# Changing a nanobody against a Bacillaceae DNA-packaging protein

The starting design is a nanobody that lies across a mostly helical face of a DNA-packaging protein from Bacillaceae.

Target: MQVKEIKEYLRIEHDEDDSYLEMLVVRAKMYIRNGVGKLDDDNELFKMAITVLVGHWYDNRELSRIGNNSYSIPHSFEAIIQQLRYCYVGVDAE

Starting nanobody: EVQLVESGGGLVQPGRSLTLSCAASGSGFETDLHGWYRQAPGKQRELVAAIDEEDTEYADSVKGRFTISRDNAKNSIYLQMNSLRPEDTALYYCARQDEENIYGFYWGQGTQVTVSS

Predicted complex (target, then binder):
């Protein structure tokens, strides 16, 4: 999942936050891998999960600068994680 | 106050190895997301590797050649760079993002790595 793809989704047309966005993508990948047990960058559902989480954190950064310091996970994101576990269980008992 | 100080850069020949070090200050080292970025002349800064408590991530261009690691006792992050290539030439930055404040994002002044035959 490339930062360019994330920026297109969020309609970001500048490069000022590229390094920050790269780190958010990494954090999202680590979060998803821990929740699902695997990560497949080329799978559209994994891409959507990364995008939803990165977009949520990026938007809340703007709210935090106005005085909202909450860090949160979107409620719909847990549903995405459960769907991924069900369809793509990385694994069971190995 | 968070500070990050990189060291270990230098001039090396292609195919050789180099280890970069990053000394970090401030609380939260063990739980923060740490990374290495690099910026070649005329290029945009790019993430090379990242590490948190459990996992690592690497850019495709360095997978199998570079290894990120950390030493919690020394509050230090390392980048072992093997099989260096001329395209690895860049200013390398240590970076850190707070676990508790995802909006806190820091990096140092950088250390130069030059790979030249």
């Amino acid at each position: 999942m490339q930062v360019k793809e994330i920026k297109e989704y969020l309609r970001i047309e500048h490069d000022e936050d590229d390094s920050y966005l790269e780190m958010l993508v990494v954090r999202a990948k680590m979060y998803i891998r821990n929740g699902v047990g695997k990560l497949d960058d080329d799978n559209e559902l994994f891409k959507m999960a990364i995008t939803v989480l990165v977009g949520h954190w990026y938007d809340n950064r703007e709210l935090s600068r106005i005085g909202n310091n909450s860090y949160s996970i979107p409620h719909s994101f847990e549903a995405i994680i459960q769907q991924l576990r069900y369809c793509y269980v990385g694994v069971d008992a190995e | 106050e968070v500070q990050l100080v990189e060291s270990g850069g230098g001039l090396v020949q292609p195919g050789r190895s180099l280890t970069l070090s990053c000394a970090a200050s401030g609380s939260g080292f063990e739980t923060d997301l740490h990374g290495w970025y690099r910026q070649a002349p005329g290029k945009q800064r790019e993430l090379v590797a990242a590490i948190d408590e459990e996992d690592t991530e690497y850019a495709d261009s360095v997978k199998g050649r570079f290894t990120i690691s950390r030493d919690n006792a020394k509050n230090s992050i390392y980048l072992q760079m093997n099989s260096l290539r001329p395209e690895d030439t860049a200013l390398y930055y240590c970076a850190r993002q707070d676990e508790e404040n995802i909006y806190g994002f820091y990096w140092g002044q950088g250390t130069q790595v030059t790979v030249s035959s």

Numbering runs sequentially along each chain, not by an antibody scheme. The nanobody's CDR1 and CDR2 loops cover target M23, V26 and M30, its framework meets target S19 and E22, and CDR3 reaches from target R27 toward R61. All structures and binding outcomes here are computed, not measured.

Each mutant is compared with the parent sequence, the best design so far, and only improvements are carried forward.

## D55E

D55 in CDR2 rests against target M30. Would one anticipate that D55E binds less well than the parent sequence? No, comparable binding is predicted. The longer glutamate keeps that contact and adds a salt bridge to target R33, with no evident benefit.

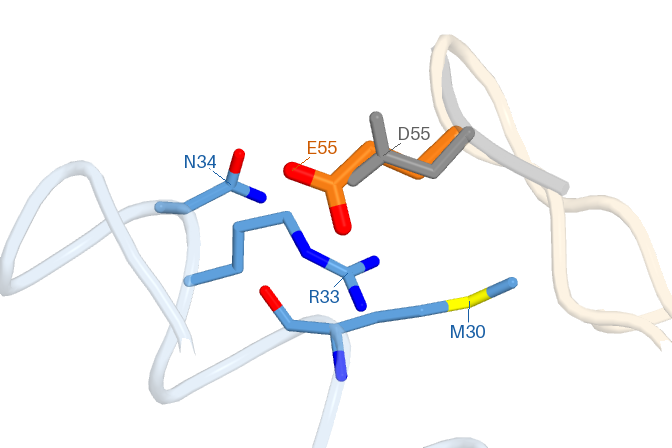
D55E beside target M30, R33 and N34, with the old side chain gray, the new one orange and target residues blue. Each close-up shows one of several predicted models, with close polar atoms joined by dashes; the text counts only contacts that most of the models share.

## A50Y

A50 in CDR2 only grazes target V26 and M30. Does A50Y strengthen, weaken or preserve binding? It weakens it, by this prediction. The mutant cannot be placed reliably on the target, perhaps because the ring needs more room than this spot offers.

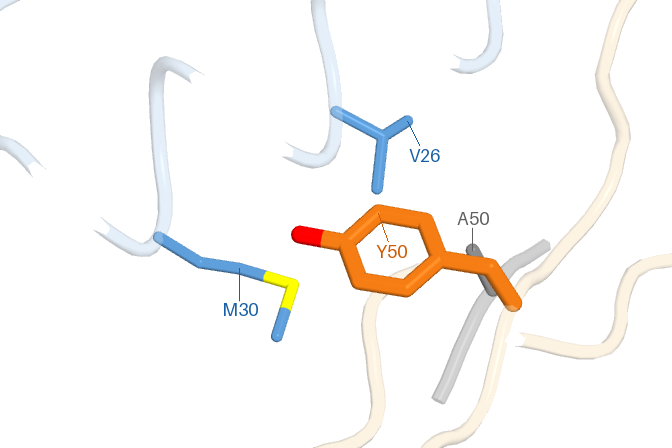
A50Y beside target V26 and M30.

## L33Q

L33 in CDR1 nestles among target M23, V26, R27 and M30. Is L33Q a favorable change? It is predicted to be neutral. Glutamine keeps target M23 and R27 but loses the other two, and binder Y103 loses its contacts with target N60 and S64. An uncharged side chain of similar size may be adequate here.

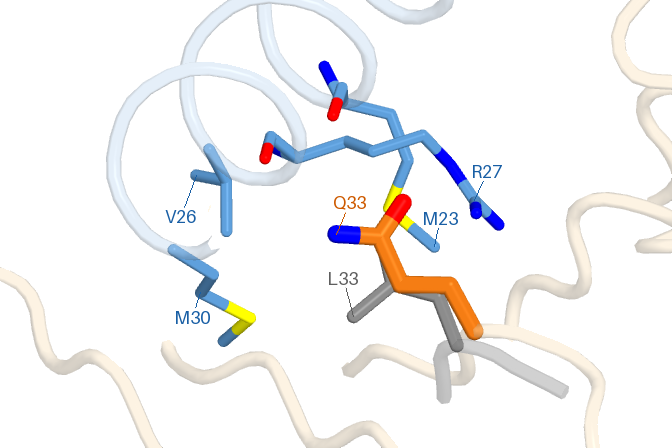
L33Q among target M23, V26, R27 and M30.

## Y103G

Y103 in CDR3 hydrogen-bonds to the backbone of target N60 and R61 and leans on R61 and S64. Is Y103G a good idea or a bad one? A good one: predicted affinity rises, and the change joins the parent sequence.

Glycine only brushes target Y20, R61 and S64, but binder N101 now touches and hydrogen-bonds to target S64. Removing the ring may let the loop settle more comfortably.

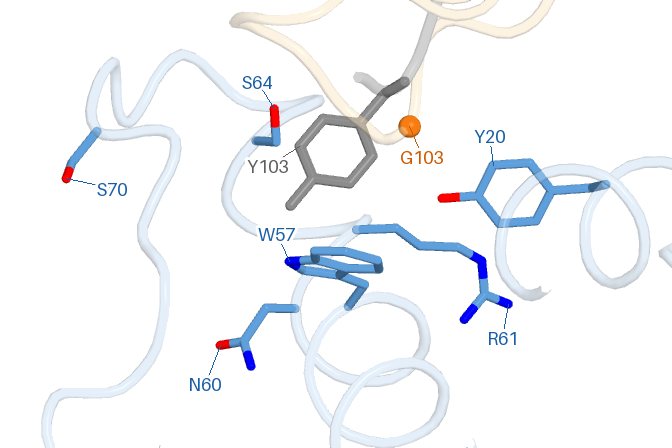
Y103G with target Y20, W57, N60, R61 and S64.

## D98P and E99N

In CDR3, D98 lightly touches target R27, while E99 forms a salt bridge with it. Are D98P and E99N together harmful or helpful? Helpful, the prediction says, and both are carried forward.

N99 hydrogen-bonds to target R27, and P98 stays marginal. Binder G103 gains a backbone bond to target R61, while N101 lets go of target S64 and I102 of target L24. Proline may steady the loop, but neither change can be credited alone.

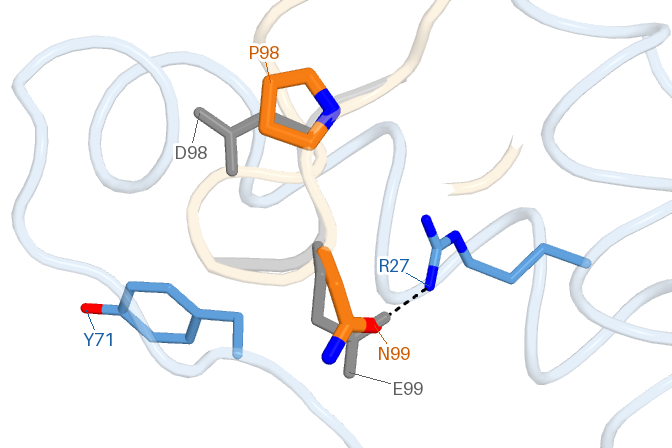
D98P and E99N with target R27 and Y71.

## E54L and P98Y

E54 in CDR2 skims target N34, and P98 skims target R27. Do E54L and P98Y damage the interface? Yes, binding is expected to suffer. Both new side chains remain peripheral, but binder G103 loses its backbone bonds to target R61 and S64. Losing proline's rigidity could be responsible, though E54L may contribute.

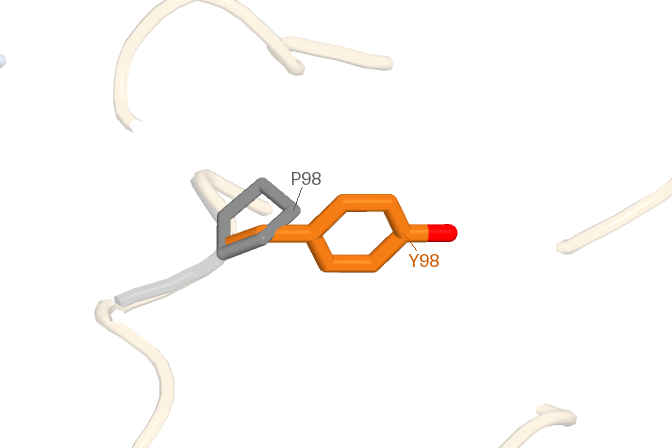
P98Y, with no target residue close enough to draw.

## Q97I

Q97 in CDR3 lies against target M23 and hydrogen-bonds to target R27 through both side chain and backbone. Would one expect Q97I to bind less well than the parent sequence? Yes, weaker binding is expected.

Isoleucine touches target Y20 and M23 but makes neither bond to R27. Binder I102 gains target L24, while contacts with target V26, E22 and R61 drop away elsewhere. Hydrophobic contact seems a poor substitute for the amide's hydrogen bond.

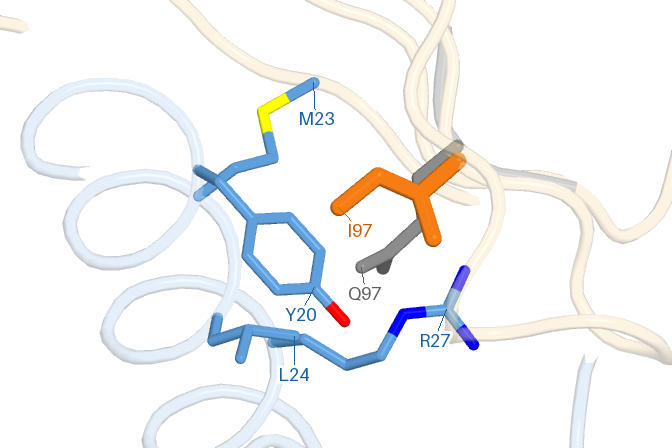
Q97I with target Y20, M23, L24 and R27.

## Q97A

Q97A shortens the same glutamine, the partner of target M23 and R27. Is binding strengthened, weakened or preserved? Greatly weakened, by this prediction. Alanine retains only the backbone bond to target R27; binder I102 gains target Y71, and G103 loses its bond to target R61. Isoleucine at least fills space against target M23, which may explain why alanine fares worse.

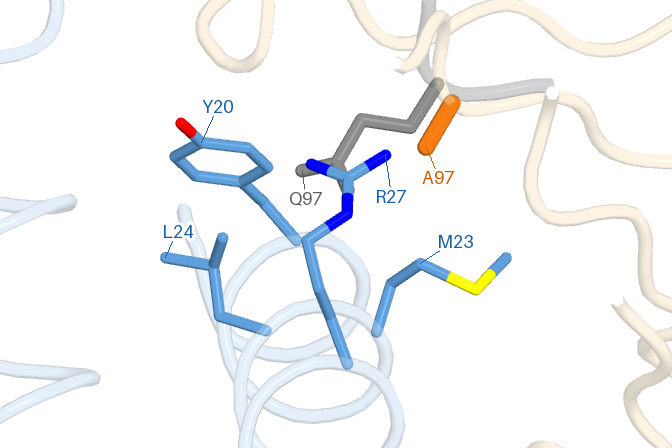
Q97A with target Y20, M23, L24 and R27.

## D55K

In the current parent sequence, D55 touches target M30 and forms a salt bridge with target R33. Is D55K favorable? No, it is predicted to be unfavorable. Lysine still touches target R33 and hydrogen-bonds to N34, but the bridge and M30 contact go, as does binder G103's bond to target S64. Since glutamate is tolerated, negative charge probably matters here.

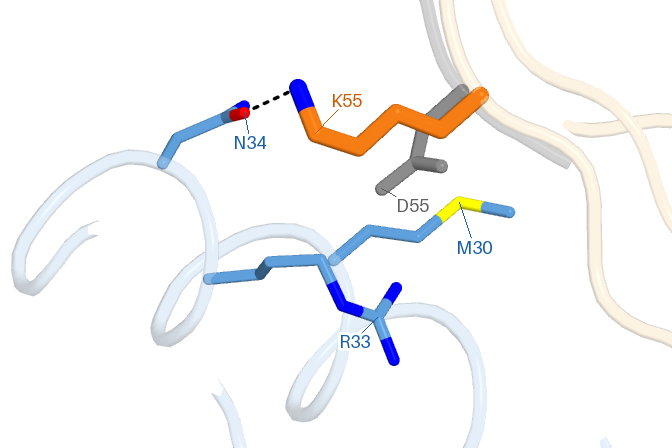
D55K beside target M30, R33 and N34.

## E54K and I102L

Binder E54 just reaches target N34. I102 in CDR3 sits against target R27 and W57, with a backbone bond to target Y20. Are E54K and I102L a good idea or a bad one? Neither, really: predicted binding holds steady.

K54 finds no lasting partner, while leucine keeps isoleucine's contacts and adds target Y71, as might suit a conservative swap. Binder G103 loses its bonds to target R61 and S64, so those alone do not decide the outcome.

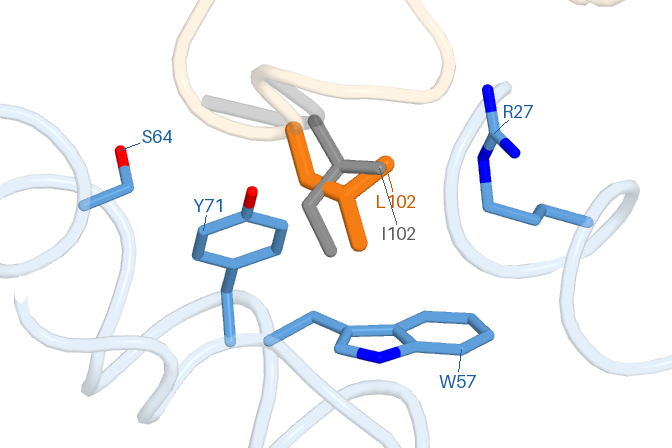
I102L with target R27, W57, S64 and Y71.

## E57K

E57 in CDR2 lies over target V26 and M30 and forms a salt bridge with target R33. Is E57K harmful or helpful? Very harmful, according to the prediction. No dependable bound arrangement emerges, plausibly because lysine turns attraction to that arginine into repulsion.

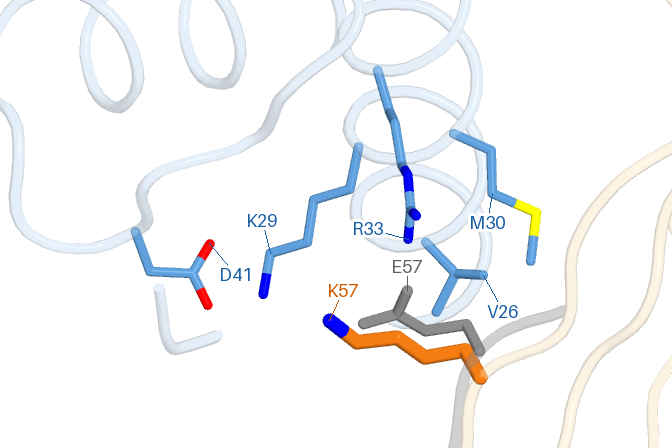
E57K with target V26, K29, M30 and R33.

## I102P

Binder I102 contacts target R27 and W57 and bonds to Y20 through its backbone. Does I102P damage the interface? Yes, binding is expected to suffer badly.

Proline keeps those contacts and adds target Y71, while binder Y37 loses target E22 and G103 its bond to target R61. The contacts do not explain so large a drop; proline may strain the loop here.

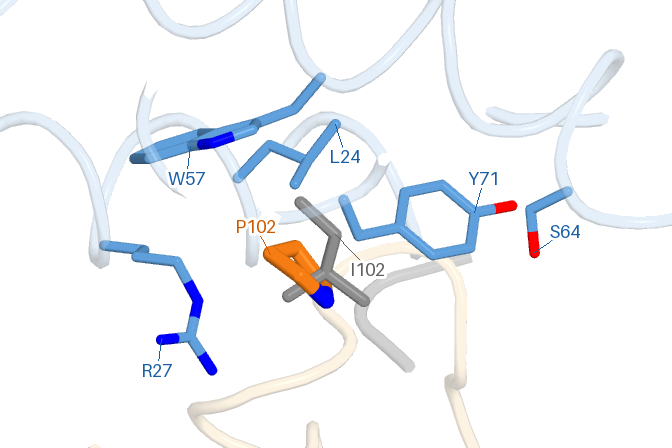
I102P with target L24, R27, W57 and Y71.

## G103D

The backbone of binder G103 hydrogen-bonds to target R61, S64 and R65. Would one anticipate weaker binding from G103D? No, the prediction is about level with the parent sequence.

Aspartate touches target R61 without those bonds, and binder I102 leaves target R27. However, binder Q97 and I102 gain hydrogen bonds to target Y71, which may compensate.

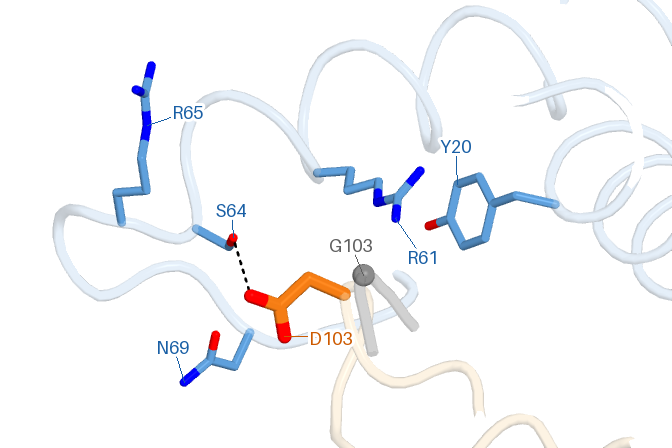
G103D with target Y20, R61, S64 and R65.

## D52R

D52 in CDR2 rests on target M30. Does D52R strengthen, weaken or preserve binding? It strengthens it, by this prediction, and enters the parent sequence.

Arginine stays on target M30, and binder I102 gains target Y71. The new positive charge sits near target R27, which should be unfavorable, so the contacts explain the gain poorly. Perhaps the long side chain covers the methionine better.

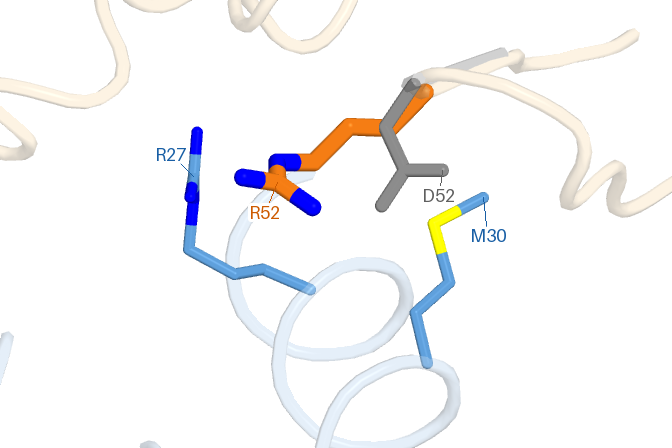
D52R beside target R27 and M30.

## E30R

E30 in CDR1 has no consistent contact with the target. Is E30R favorable? It is predicted to be neither favorable nor harmful. Arginine finds no partner either, which probably explains the tolerance, although binder G103 loses its bond to target S64.

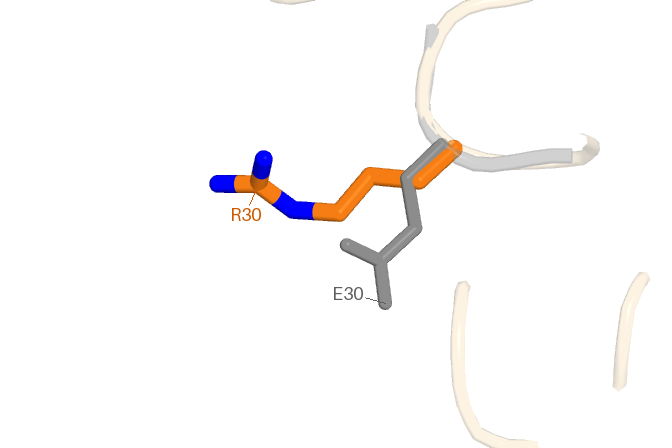
E30R, with no target residue near enough to draw.

## L33D and E100Y

Binder L33 sits among target M23, V26, R27 and M30, while E100 in CDR3 grazes target G67 and N68. Are L33D and E100Y a good idea or a bad one? A bad one: predicted binding drops sharply.

The mutant's placement is too uncertain to assign contacts. Burying a charge in a largely hydrophobic patch is a likely cause, but the effect of E100Y cannot be separated out.

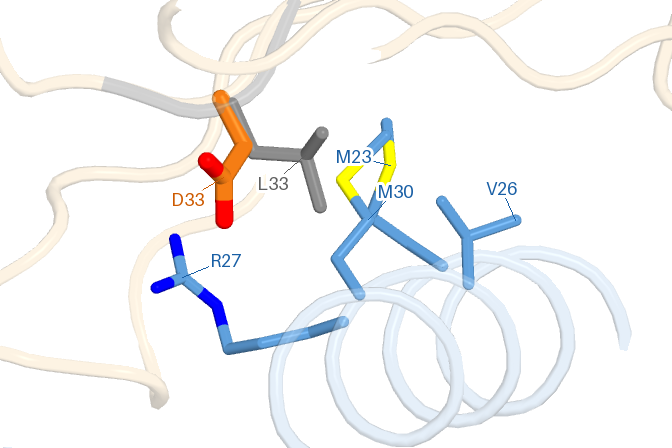
L33D, laid onto the earlier design's pose, with target M23, V26, R27 and M30.

## A50Y on the updated parent sequence

Binder A50 now rests against target V26. Does A50Y damage the interface in this setting? Yes, binding is expected to suffer greatly. Tyrosine reaches target V26 and M30, but binder Y37 and L47 lose contacts with target E22, and E57 loses target V26. The ring appears to wedge its neighbors off the helix.

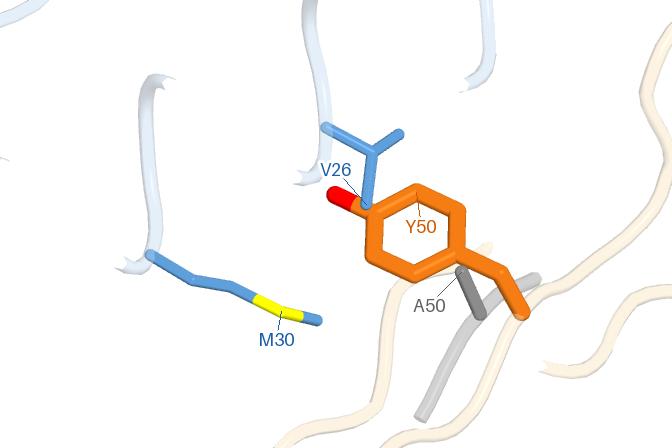
A50Y with target V26 and M30.

## The best design

The best design carries D52R, D98P, E99N and Y103G. It is predicted to bind far better than the start, with moderate confidence in the modelled interface.

Final nanobody: EVQLVESGGGLVQPGRSLTLSCAASGSGFETDLHGWYRQAPGKQRELVAAIREEDTEYADSVKGRFTISRDNAKNSIYLQMNSLRPEDTALYYCARQPNENIGGFYWGQGTQVTVSS

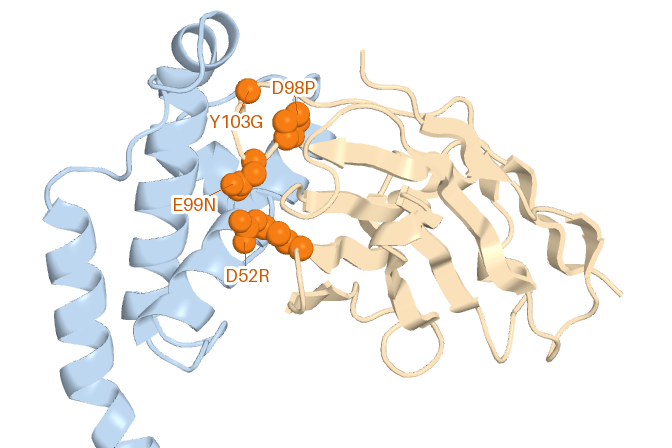
The final complex, with the target pale blue, the binder pale orange and side chains that differ from the start as orange spheres.

## What this target wants from a binder

The predictions favor covering target M23, V26 and M30 with an uncharged residue at binder position 33, leucine or glutamine, and a small alanine at 50. Arginine beats aspartate at 52. Target R33 is best met by acids: glutamate at 57 and either acid at 55. Binder Y37, L47, F105 and W107, never varied here, line the stretch from target S19 to M23.

In CDR3, the predictions favor glutamine at 97 to hydrogen-bond with target R27, the P98 and N99 pair, and a branched hydrophobic residue at 102 against target W57. At 103, near target R61 and S64, glycine beats tyrosine, and aspartate does about as well as glycine.

They argue against lysine at binder 55 or 57, a bulky ring at 50, nonpolar replacements at 97, proline at 102 and, less certainly, an acid at 33.